# Designing a minibinder against UvrY

The target was the BarA-associated response regulator UvrY from Methylophaga thiooxydans, and the sequence shown may be only one of its domains.

Target sequence: MKSVMIVDDHSAVRMGLKQLVEQIPNLEVIGEASTGEIAYDCYTKLMPDLVIIDLSMPGVGGVESIRKILSRKESPKIIVYTMHDEIIHVRKAMEAGASAYVLKSENVDDLILAIEKVMSSQRYLSEVVAQKLAIESVSEDILPIERLSAREYEVFCFLVKGMKVGEIAKLLAISSKTVATYQTQLKQKLHINSSVDLVIHAVKSGILSLEKQGNSL

Starting binder, the first reference: SRLKELYEEMMEKLNEYLTEESKRKIKELYEEMMEALREEPSEIAEMLMMFALMLRMMKDAREKMNQ

Computed backbone of the complex, before any changes:
Amino acid sequence: MKSVMIVDDHSAVRMGLKQLVEQIPNLEVIGEASTGEIAYDCYTKLMPDLVIIDLSMPGVGGVESIRKILSRKESPKIIVYTMHDEIIHVRKAMEAGASAYVLKSENVDDLILAIEKVMSSQRYLSEVVAQKLAIESVSEDILPIERLSAREYEVFCFLVKGMKVGEIAKLLAISSKTVATYQTQLKQKLHINSSVDLVIHAVKSGILSLEKQGNSL
Amino acid sequence: SRLKELYEEMMEKLNEYLTEESKRKIKELYEEMMEALREEPSEIAEMLMMFALMLRMMKDAREKMNQ
């Protein structure tokens, strides 16, 4: 019997995931979390074998949560299950150590297959995600945001969402001076001269939407 | 709803291939799913629930046939 924790900020999605996982032989859902902070706390108490985690949670909690969980001596397998299909999100999640990346827009069969592969100690990318990575690896058009380090990317995402340097410092458990250094470095890498440039980059990268999509999930 | 249509169609077609206990538990699951979707509508959640329900019914039908 292998244990599973589900992390998603939408309660109906968590229920659907729980019911689906519980139909797979030898799996049991032992915990749920609605935020990255709750996920980390639950992880340290429950020690699941598998975590299924969304990246769309408040802040940049999904990738940061993956990094924190996998920095521990004993760590679970991690499947990302998200609406985010931009290559930057895929790359950052896989670099953080995720075992699979599955899109919510794809068939549910892809999630089931990912679970089977990951529980057999393999990595999984759907054909769509794998094709995006392969195309990007041969492309000369590398987005400037992909040049950011993991820490610069985290700071960028929080700045785009309007967080102040002091708030970011507390969240990441680093000094305000260190956050300001990351802010300077990311601005140099992205060639940002104004707050408007920062928002433009966030929209182009899919981190920030200018229009509300249909139903709020 | 698509979940409701799936449930009704599969229960009708699998009626003779499911035990009465399975039918009761599947109905309870379906009702819980429908309540969750009323409180928080989501196309993604509905698709996950439809697959879960379908897998459960197929599993229960297979187990009855193997007895």

Every structure and every verdict on binding in this talk was computed from predicted models; nothing was measured.

## The loop and both ends of helix 3

The first variant carried L29M and E40L. On the binder's helix 2, L29 lay against the target's Q19. In the loop before helix 3, E40 touched the target's H10 and hydrogen-bonded to S11, both to its side chain and to the backbone of S11 and A12. In comparison with the reference, the binder carrying both mutations showed a large predicted loss of affinity. The model offered no interface reliable enough to read. Leucine cannot accept or donate hydrogen bonds through its side chain, so losing E40's bonds is a likely cause, though L29M came along too. The reference stayed.

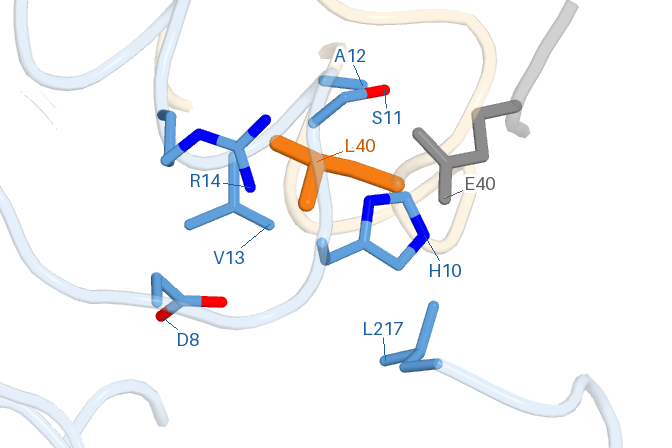
E40L in orange laid onto the earlier design's pose, with the old glutamate in gray and target residues including H10, S11 and A12 in blue. Here and below, any dashes link polar atoms that lie close in one sampled model; only those that persist from model to model count as bonds in the text.

The second variant combined S42T, I44K and L55E. S42, in the loop, only grazed the target's V13. On helix 3, I44 sat against the target's M83 and K104, and L55 against its Q23. Grafting the three onto the reference was predicted to loosen its grip severely, and again no dependable contacts came out. One plausible reason is that I44K set a positive charge near the target's K104, but the three mutations cannot be told apart. The reference was unchanged.

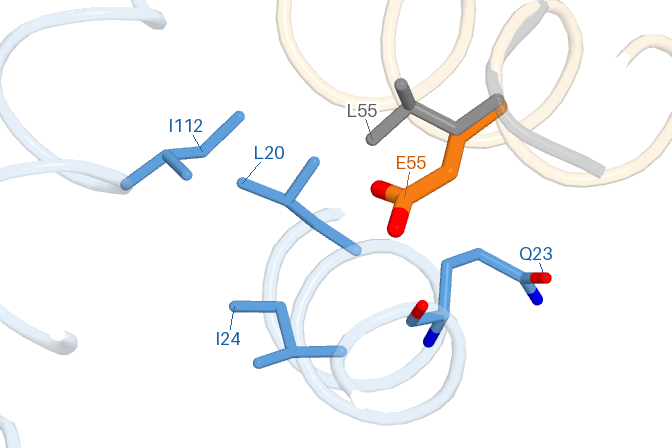
L55E laid onto the earlier design's pose, with the target's L20, Q23, I24 and I112.

The third variant brought S42R, L48V and R56S. L48, in the middle of helix 3, was in contact with the target's G16, L17, Y81 and V108, while R56, near the helix's end, rested on Q23. Following these mutations, the modelled complex was less stable, by a clear but not extreme margin. Here the contacts could be read. R42 gained a hydrogen bond to the target's H10, as did E40, yet V48 lost Y81 and V108, picking up only L20, and S56 hardly reached Q23. Valine is smaller than leucine, so it probably filled the space less well. The old reference was kept.

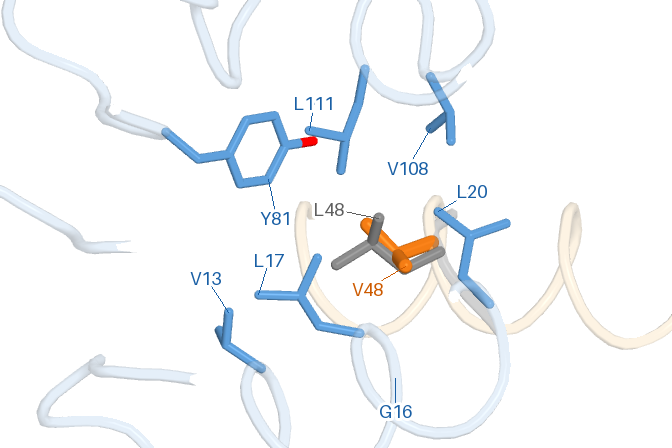
L48V beside target residues including G16, L17, L20, Y81 and V108.

The fourth variant paired E40D with L48M, touching two residues we have met: the loop glutamate at the target's H10, S11 and A12, and the leucine at G16, L17, Y81 and V108. With both applied, binding was presumably much reduced, according to the prediction. No trustworthy contacts survived to be compared. Aspartate keeps the charge but is shorter than glutamate, so it may not have reached the same partners; L48M could equally have contributed. The reference held.

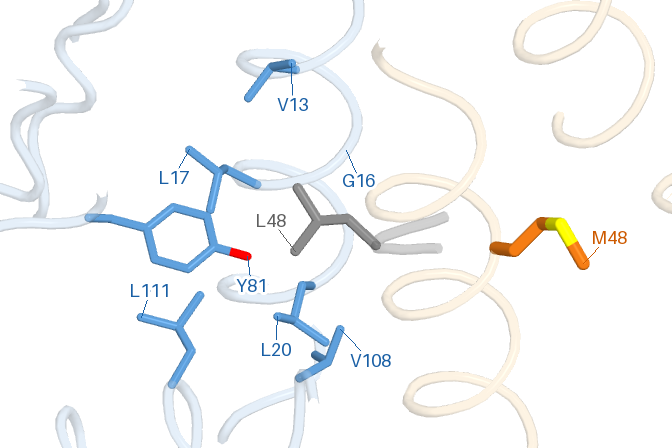
L48M laid onto the earlier design's pose, near the target's G16, L17, L20, Y81 and V108.

The fifth variant moved to the end of helix 3 with A52Y and R56D. A52 nestled against the target's Q19 and L20, and R56 against Q23. The pair was expected to weaken binding badly, with no settled arrangement at the interface. Tyrosine is far larger than alanine, so crowding at Q19 and L20 is a reasonable guess, but R56D also reversed a charge and its share is unknown. Neither mutation was carried forward.

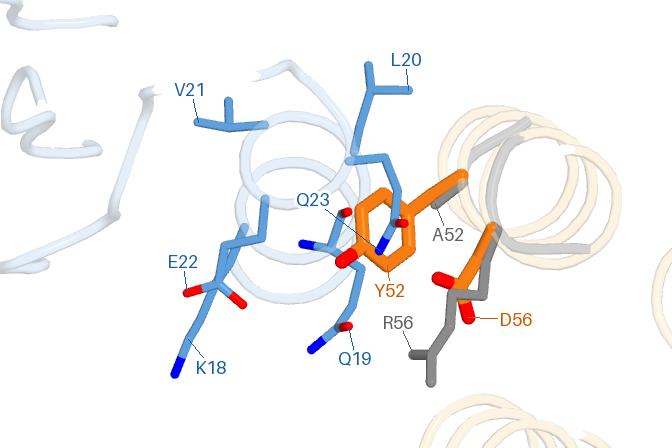
A52Y and R56D laid onto the earlier design's pose, with target residues including Q19, L20 and Q23.

## The start of helix 3 and its neighbors

The sixth variant held E40N, I44W and A45W. E40 made its bonds to the target's S11 and A12, I44 met M83 and K104, and A45 fitted against A12 and V13. After these mutations, the modelled binder showed a large loss in affinity relative to the reference. The prediction left no clear picture of the contacts. Two bulky tryptophans side by side, one of them replacing a small alanine, may simply have been too much to fit, although E40N also removed a charge. The reference remained.

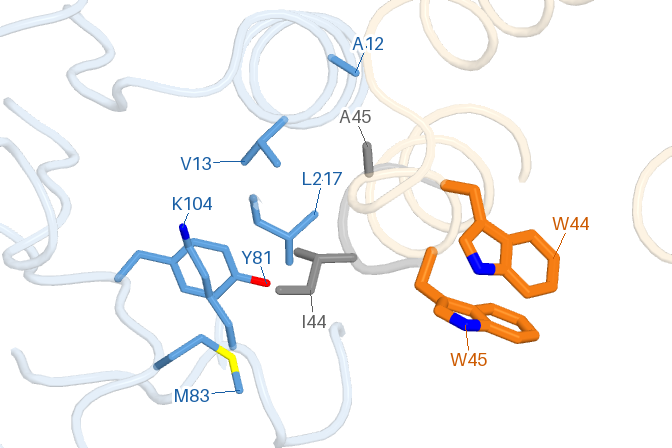
A45W and I44W laid onto the earlier design's pose, near target residues including A12, V13, M83 and K104.

The seventh variant joined A36S, E40D and M47R. A36, on helix 2, brushed the target's A12 and M15; E40 held H10, S11 and A12; M47, on helix 3, skimmed V108. In comparison with the reference, the binder carrying the three showed a large predicted loss of affinity and no interface to rely on. The shorter aspartate at 40 is again a candidate cause. With three mutations together, neither A36S nor M47R could be judged, and the reference was retained.

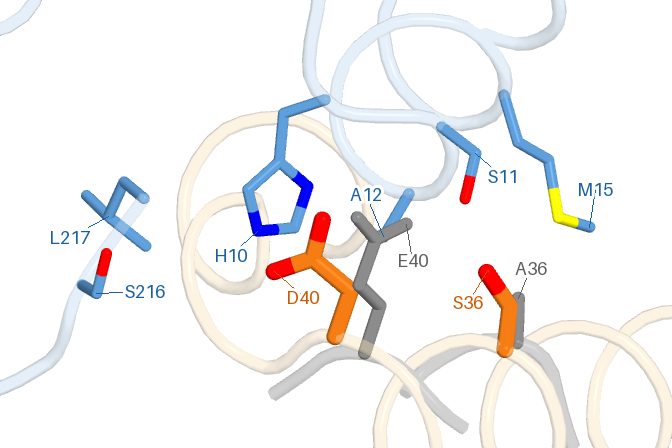
E40D and A36S laid onto the earlier design's pose, with target residues including H10, S11, A12 and M15.

The eighth variant had A36S again, now with A45K. A36 sat lightly near the target's A12 and M15, and A45 was in contact with A12 and V13. Grafting the two onto the reference was predicted to loosen its hold greatly, and the contacts dissolved into uncertainty. A long, charged lysine is a poor match for the small, nonpolar side chains of A12 and V13, which is the likelier explanation, if not a proven one. The reference did not change.

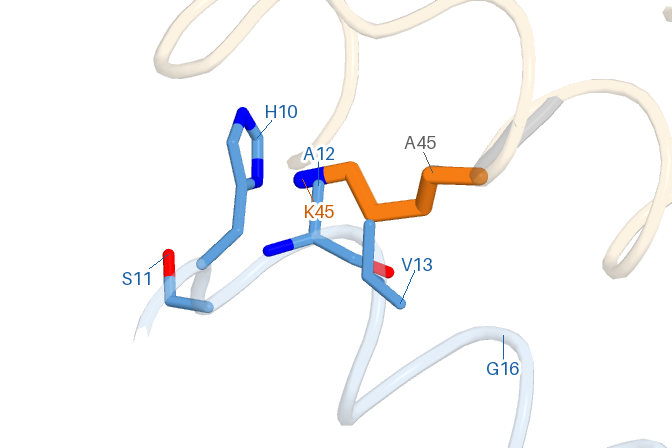
A45K laid onto the earlier design's pose, near target residues including S11, A12 and V13.

## Helix 2 and the target's M15

The ninth variant carried E32Y, M33F and P41G. E32 passed close to the target's M15, M33 lay on M15 and Q19, and P41, in the loop, had no lasting contact. Following these mutations, the complex was computed to be far less stable, with no confident placement of the new side chains. Glycine is more flexible than proline, so the loop may have lost some of its order; the two aromatic residues are equally open to suspicion. None was kept.

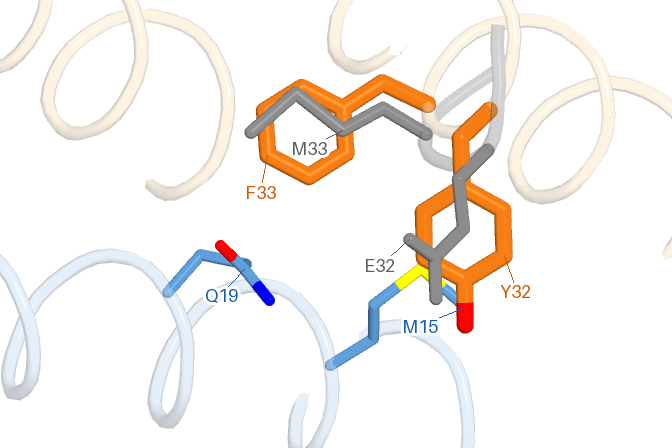
M33F and E32Y beside the target's M15 and Q19.

The tenth variant combined S42L, A45I and M49F. S42 grazed the target's V13, A45 touched A12 and V13, and M49, on helix 3, covered A12, M15 and G16. With all three applied, binding was presumably much reduced, as far as the model can tell, and it gave no contacts worth trusting. Isoleucine is bulkier than alanine and may have crowded A12 and V13, but this variant alone cannot settle what M49F did. The reference stood.

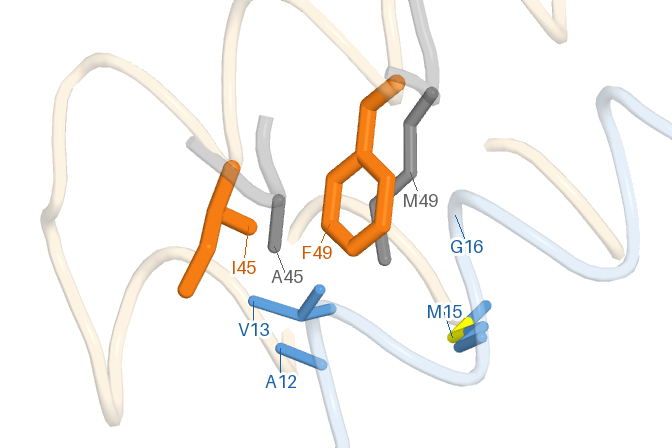
M49F and A45I near the target's A12, V13, M15 and G16.

The eleventh variant brought E32G, M49Y and L55A. E32 was near the target's M15, M49 rested on A12, M15 and G16, and L55 on Q23. The three were expected to weaken binding strongly, and no steady interface was modelled. Glycine tends to destabilize helices, so E32G may have hurt helix 2 itself, while M49Y put a polar hydroxyl into a largely nonpolar spot. The trial does not separate them, and the reference was left alone.

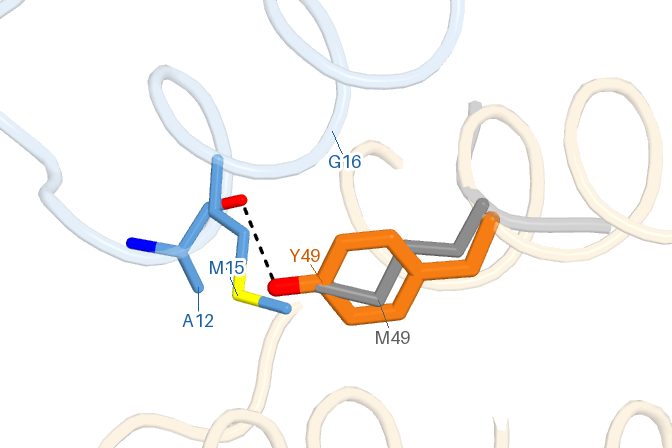
M49Y beside the target's A12, M15 and G16.

The twelfth variant paired E32K with I44T. E32 made only slight contact with the target's M15, and I44 touched M83 and K104. After these mutations, the modelled binder showed a clear gain in affinity over the reference. K32 still only skimmed M15, whereas T44 gave up M83, kept K104 and added V13 and Y81. Threonine is compact and partly polar, which may suit this mixed surface, though E32K's share is unknown. Both mutations were carried forward in a new reference.

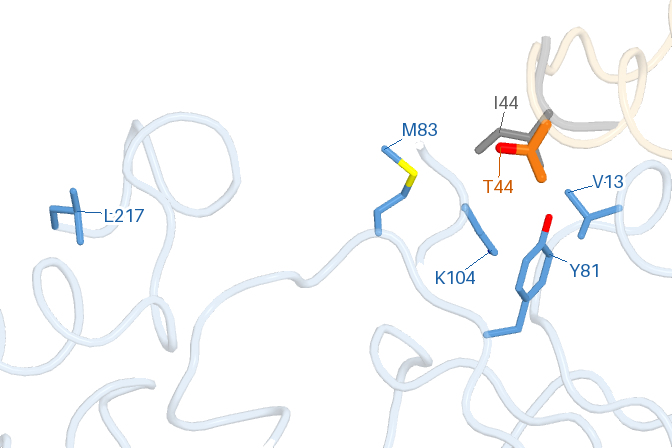
I44T beside target residues including V13, Y81, M83 and K104.

## Helix 3 along V108 and D109

The thirteenth variant added M47R, M49F and F51K. In the new reference, M47 barely met the target's V108, M49 covered M15 and G16, and F51 touched L20, V108, D109 and I112. In comparison with the reference, the binder carrying the three showed a large predicted gain in affinity. R47's side chain now hydrogen-bonded to the backbone of K104 and S105, F49 kept M15 and G16, and K51 kept L20, V108 and I112 while forming a salt bridge with D109. These new polar contacts probably helped, but no single mutation can claim the gain. All three joined the reference.

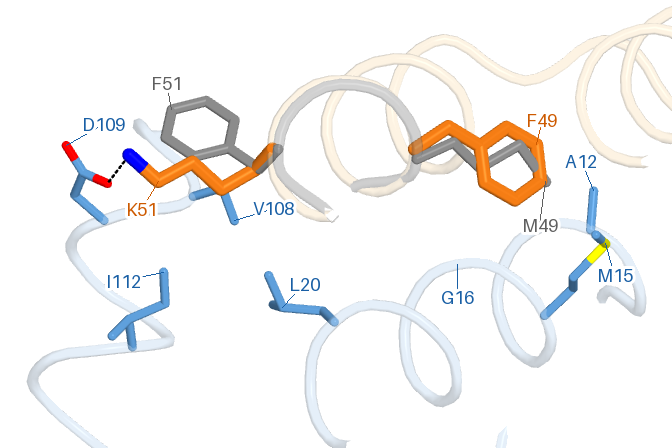
F51K and M49F near target residues including M15, G16, L20, V108 and D109.

The fourteenth variant held A36W, E40Q and L48F. A36 lightly met the target's A12 and M15, E40 bonded to S11 and A12, and L48 filled the space by G16, L17, Y81 and V108. Grafting them onto the reference was predicted to loosen its grip drastically, leaving no readable interface. Glutamine nearly matches glutamate in size but lacks its charge, so that charge may matter; the two large aromatic residues could also have crowded the surface. The reference was preserved.

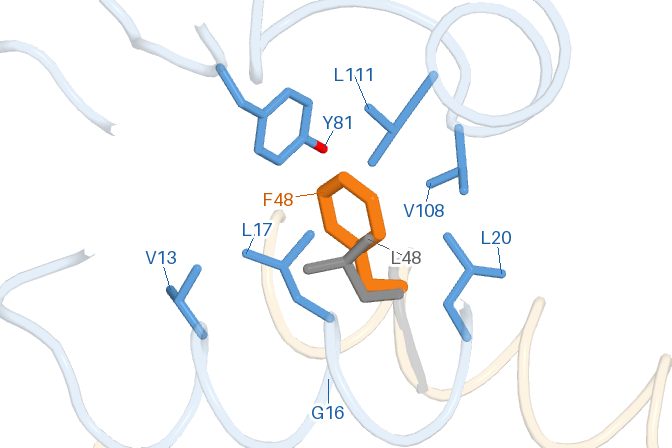
L48F laid onto the earlier design's pose, near the target's G16, L17, L20, Y81 and V108.

The fifteenth variant joined E40F, A45L and K51W. E40 held H10, S11 and A12, A45 sat on A12 and V13, and K51 had its salt bridge with D109 beside L20, V108 and I112. Following these mutations, the complex was computed to be much less stable, with no reliable contacts. Phenylalanine and tryptophan both lack the charges they replaced, a likely but unseparated cause. The reference kept its place.

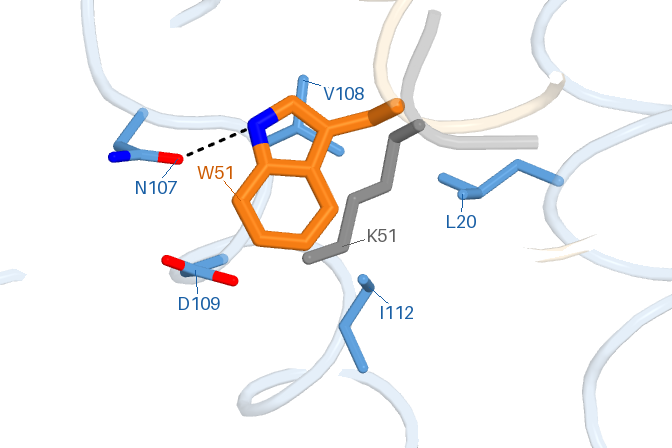
K51W near target residues including L20, V108, D109 and I112.

The sixteenth variant carried K51Y and L55A. K51 made the salt bridge with the target's D109, and L55 rested on Q23. With both applied, binding was presumably reduced, a plain rather than drastic predicted loss. Y51 still touched L20, V108 and I112, and A55 still met Q23, but the salt bridge was gone and A52 no longer reached L20. Tyrosine normally carries no charge to offer D109, which probably accounts for part of the loss. The reference was not replaced.

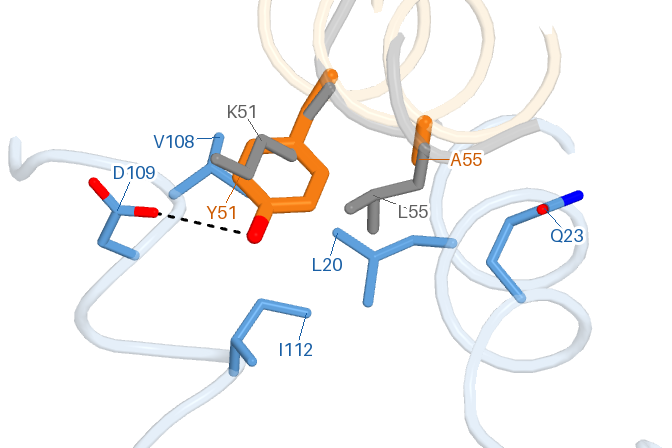
K51Y and L55A near target residues including L20, Q23, V108 and D109.

The seventeenth variant combined K32R, L48M and R56H. K32 skimmed the target's M15, L48 lay against G16, L17, Y81 and V108, and R56 against Q23. The three were expected to weaken binding substantially. R32 and H56 kept their old contacts, and M48 even added V13 and L20. Elsewhere, T44 lost V13 and Y81, and R47 lost its bond to S105. Methionine's more flexible side chain may have disturbed its neighbors, but the contacts do not fully explain so large a drop. The reference survived.

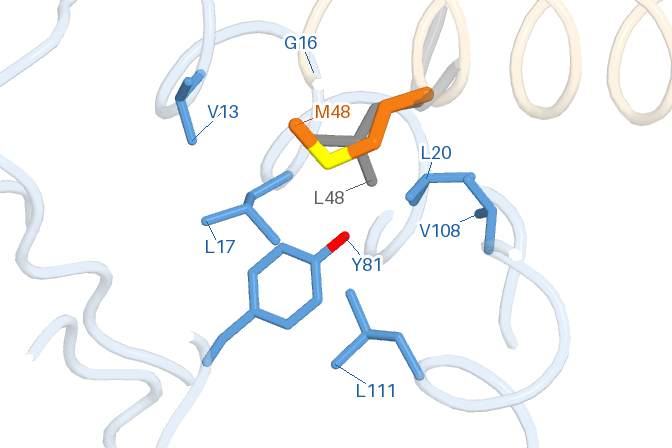
L48M beside target residues including V13, G16, L17, L20, Y81 and V108.

## The whole interface

The last reference was therefore the overall best: the starting binder plus E32K, I44T, M47R, M49F and F51K. It was predicted to bind far better than the start, through a confidently modelled interface.

Final binder sequence: SRLKELYEEMMEKLNEYLTEESKRKIKELYEKMMEALREEPSETAERLFMKALMLRMMKDAREKMNQ

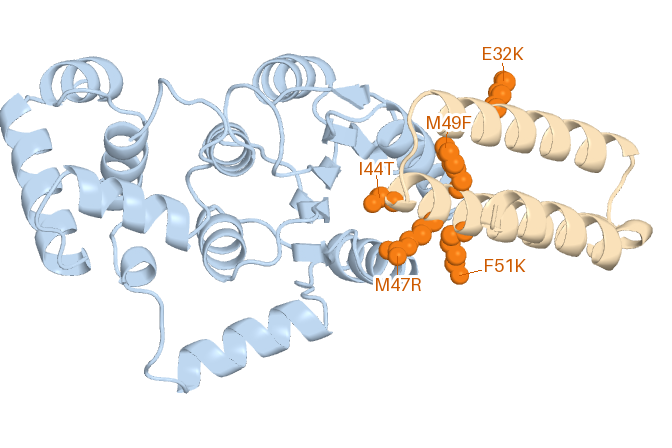
The whole final complex, with the target in pale blue, the binder in pale orange and the side chains that differ from the start as orange spheres.

What did the predictions favor for this target? Helix 3 carried most of the interface. Position 48 favored leucine against G16, L17, Y81 and V108; valine, methionine and phenylalanine all appeared in weaker variants, always with companions. Position 45 favored a small alanine by A12 and V13, and every larger replacement came with a loss. Alanine at 52 looks similar, on the evidence of one paired trial.

Around this nonpolar core, the predictions favored well-placed polar groups. Glutamate at 40 reached S11 and A12, and no variant that replaced it did better, though none tested it alone. Lysine at 51 paired with D109, and both aromatic replacements came with losses. Arginine at 47 reached the backbone of K104 and S105, and threonine at 44 suited V13, Y81 and K104 better than the lysine or tryptophan variants did.

Position 49 calls for more caution. Phenylalanine belonged to the best design, yet also to a much weaker one, so its company seems to matter. At the edges, leucine at 55 and arginine at 56 both met Q23, and none of their replacements came with a gain. The predictions advise against bulk beside A12 and V13, against losing the charges at 40 and 51, and against trusting contact counts alone: methionine at 48 touched more of the target, in a variant predicted to bind much less well.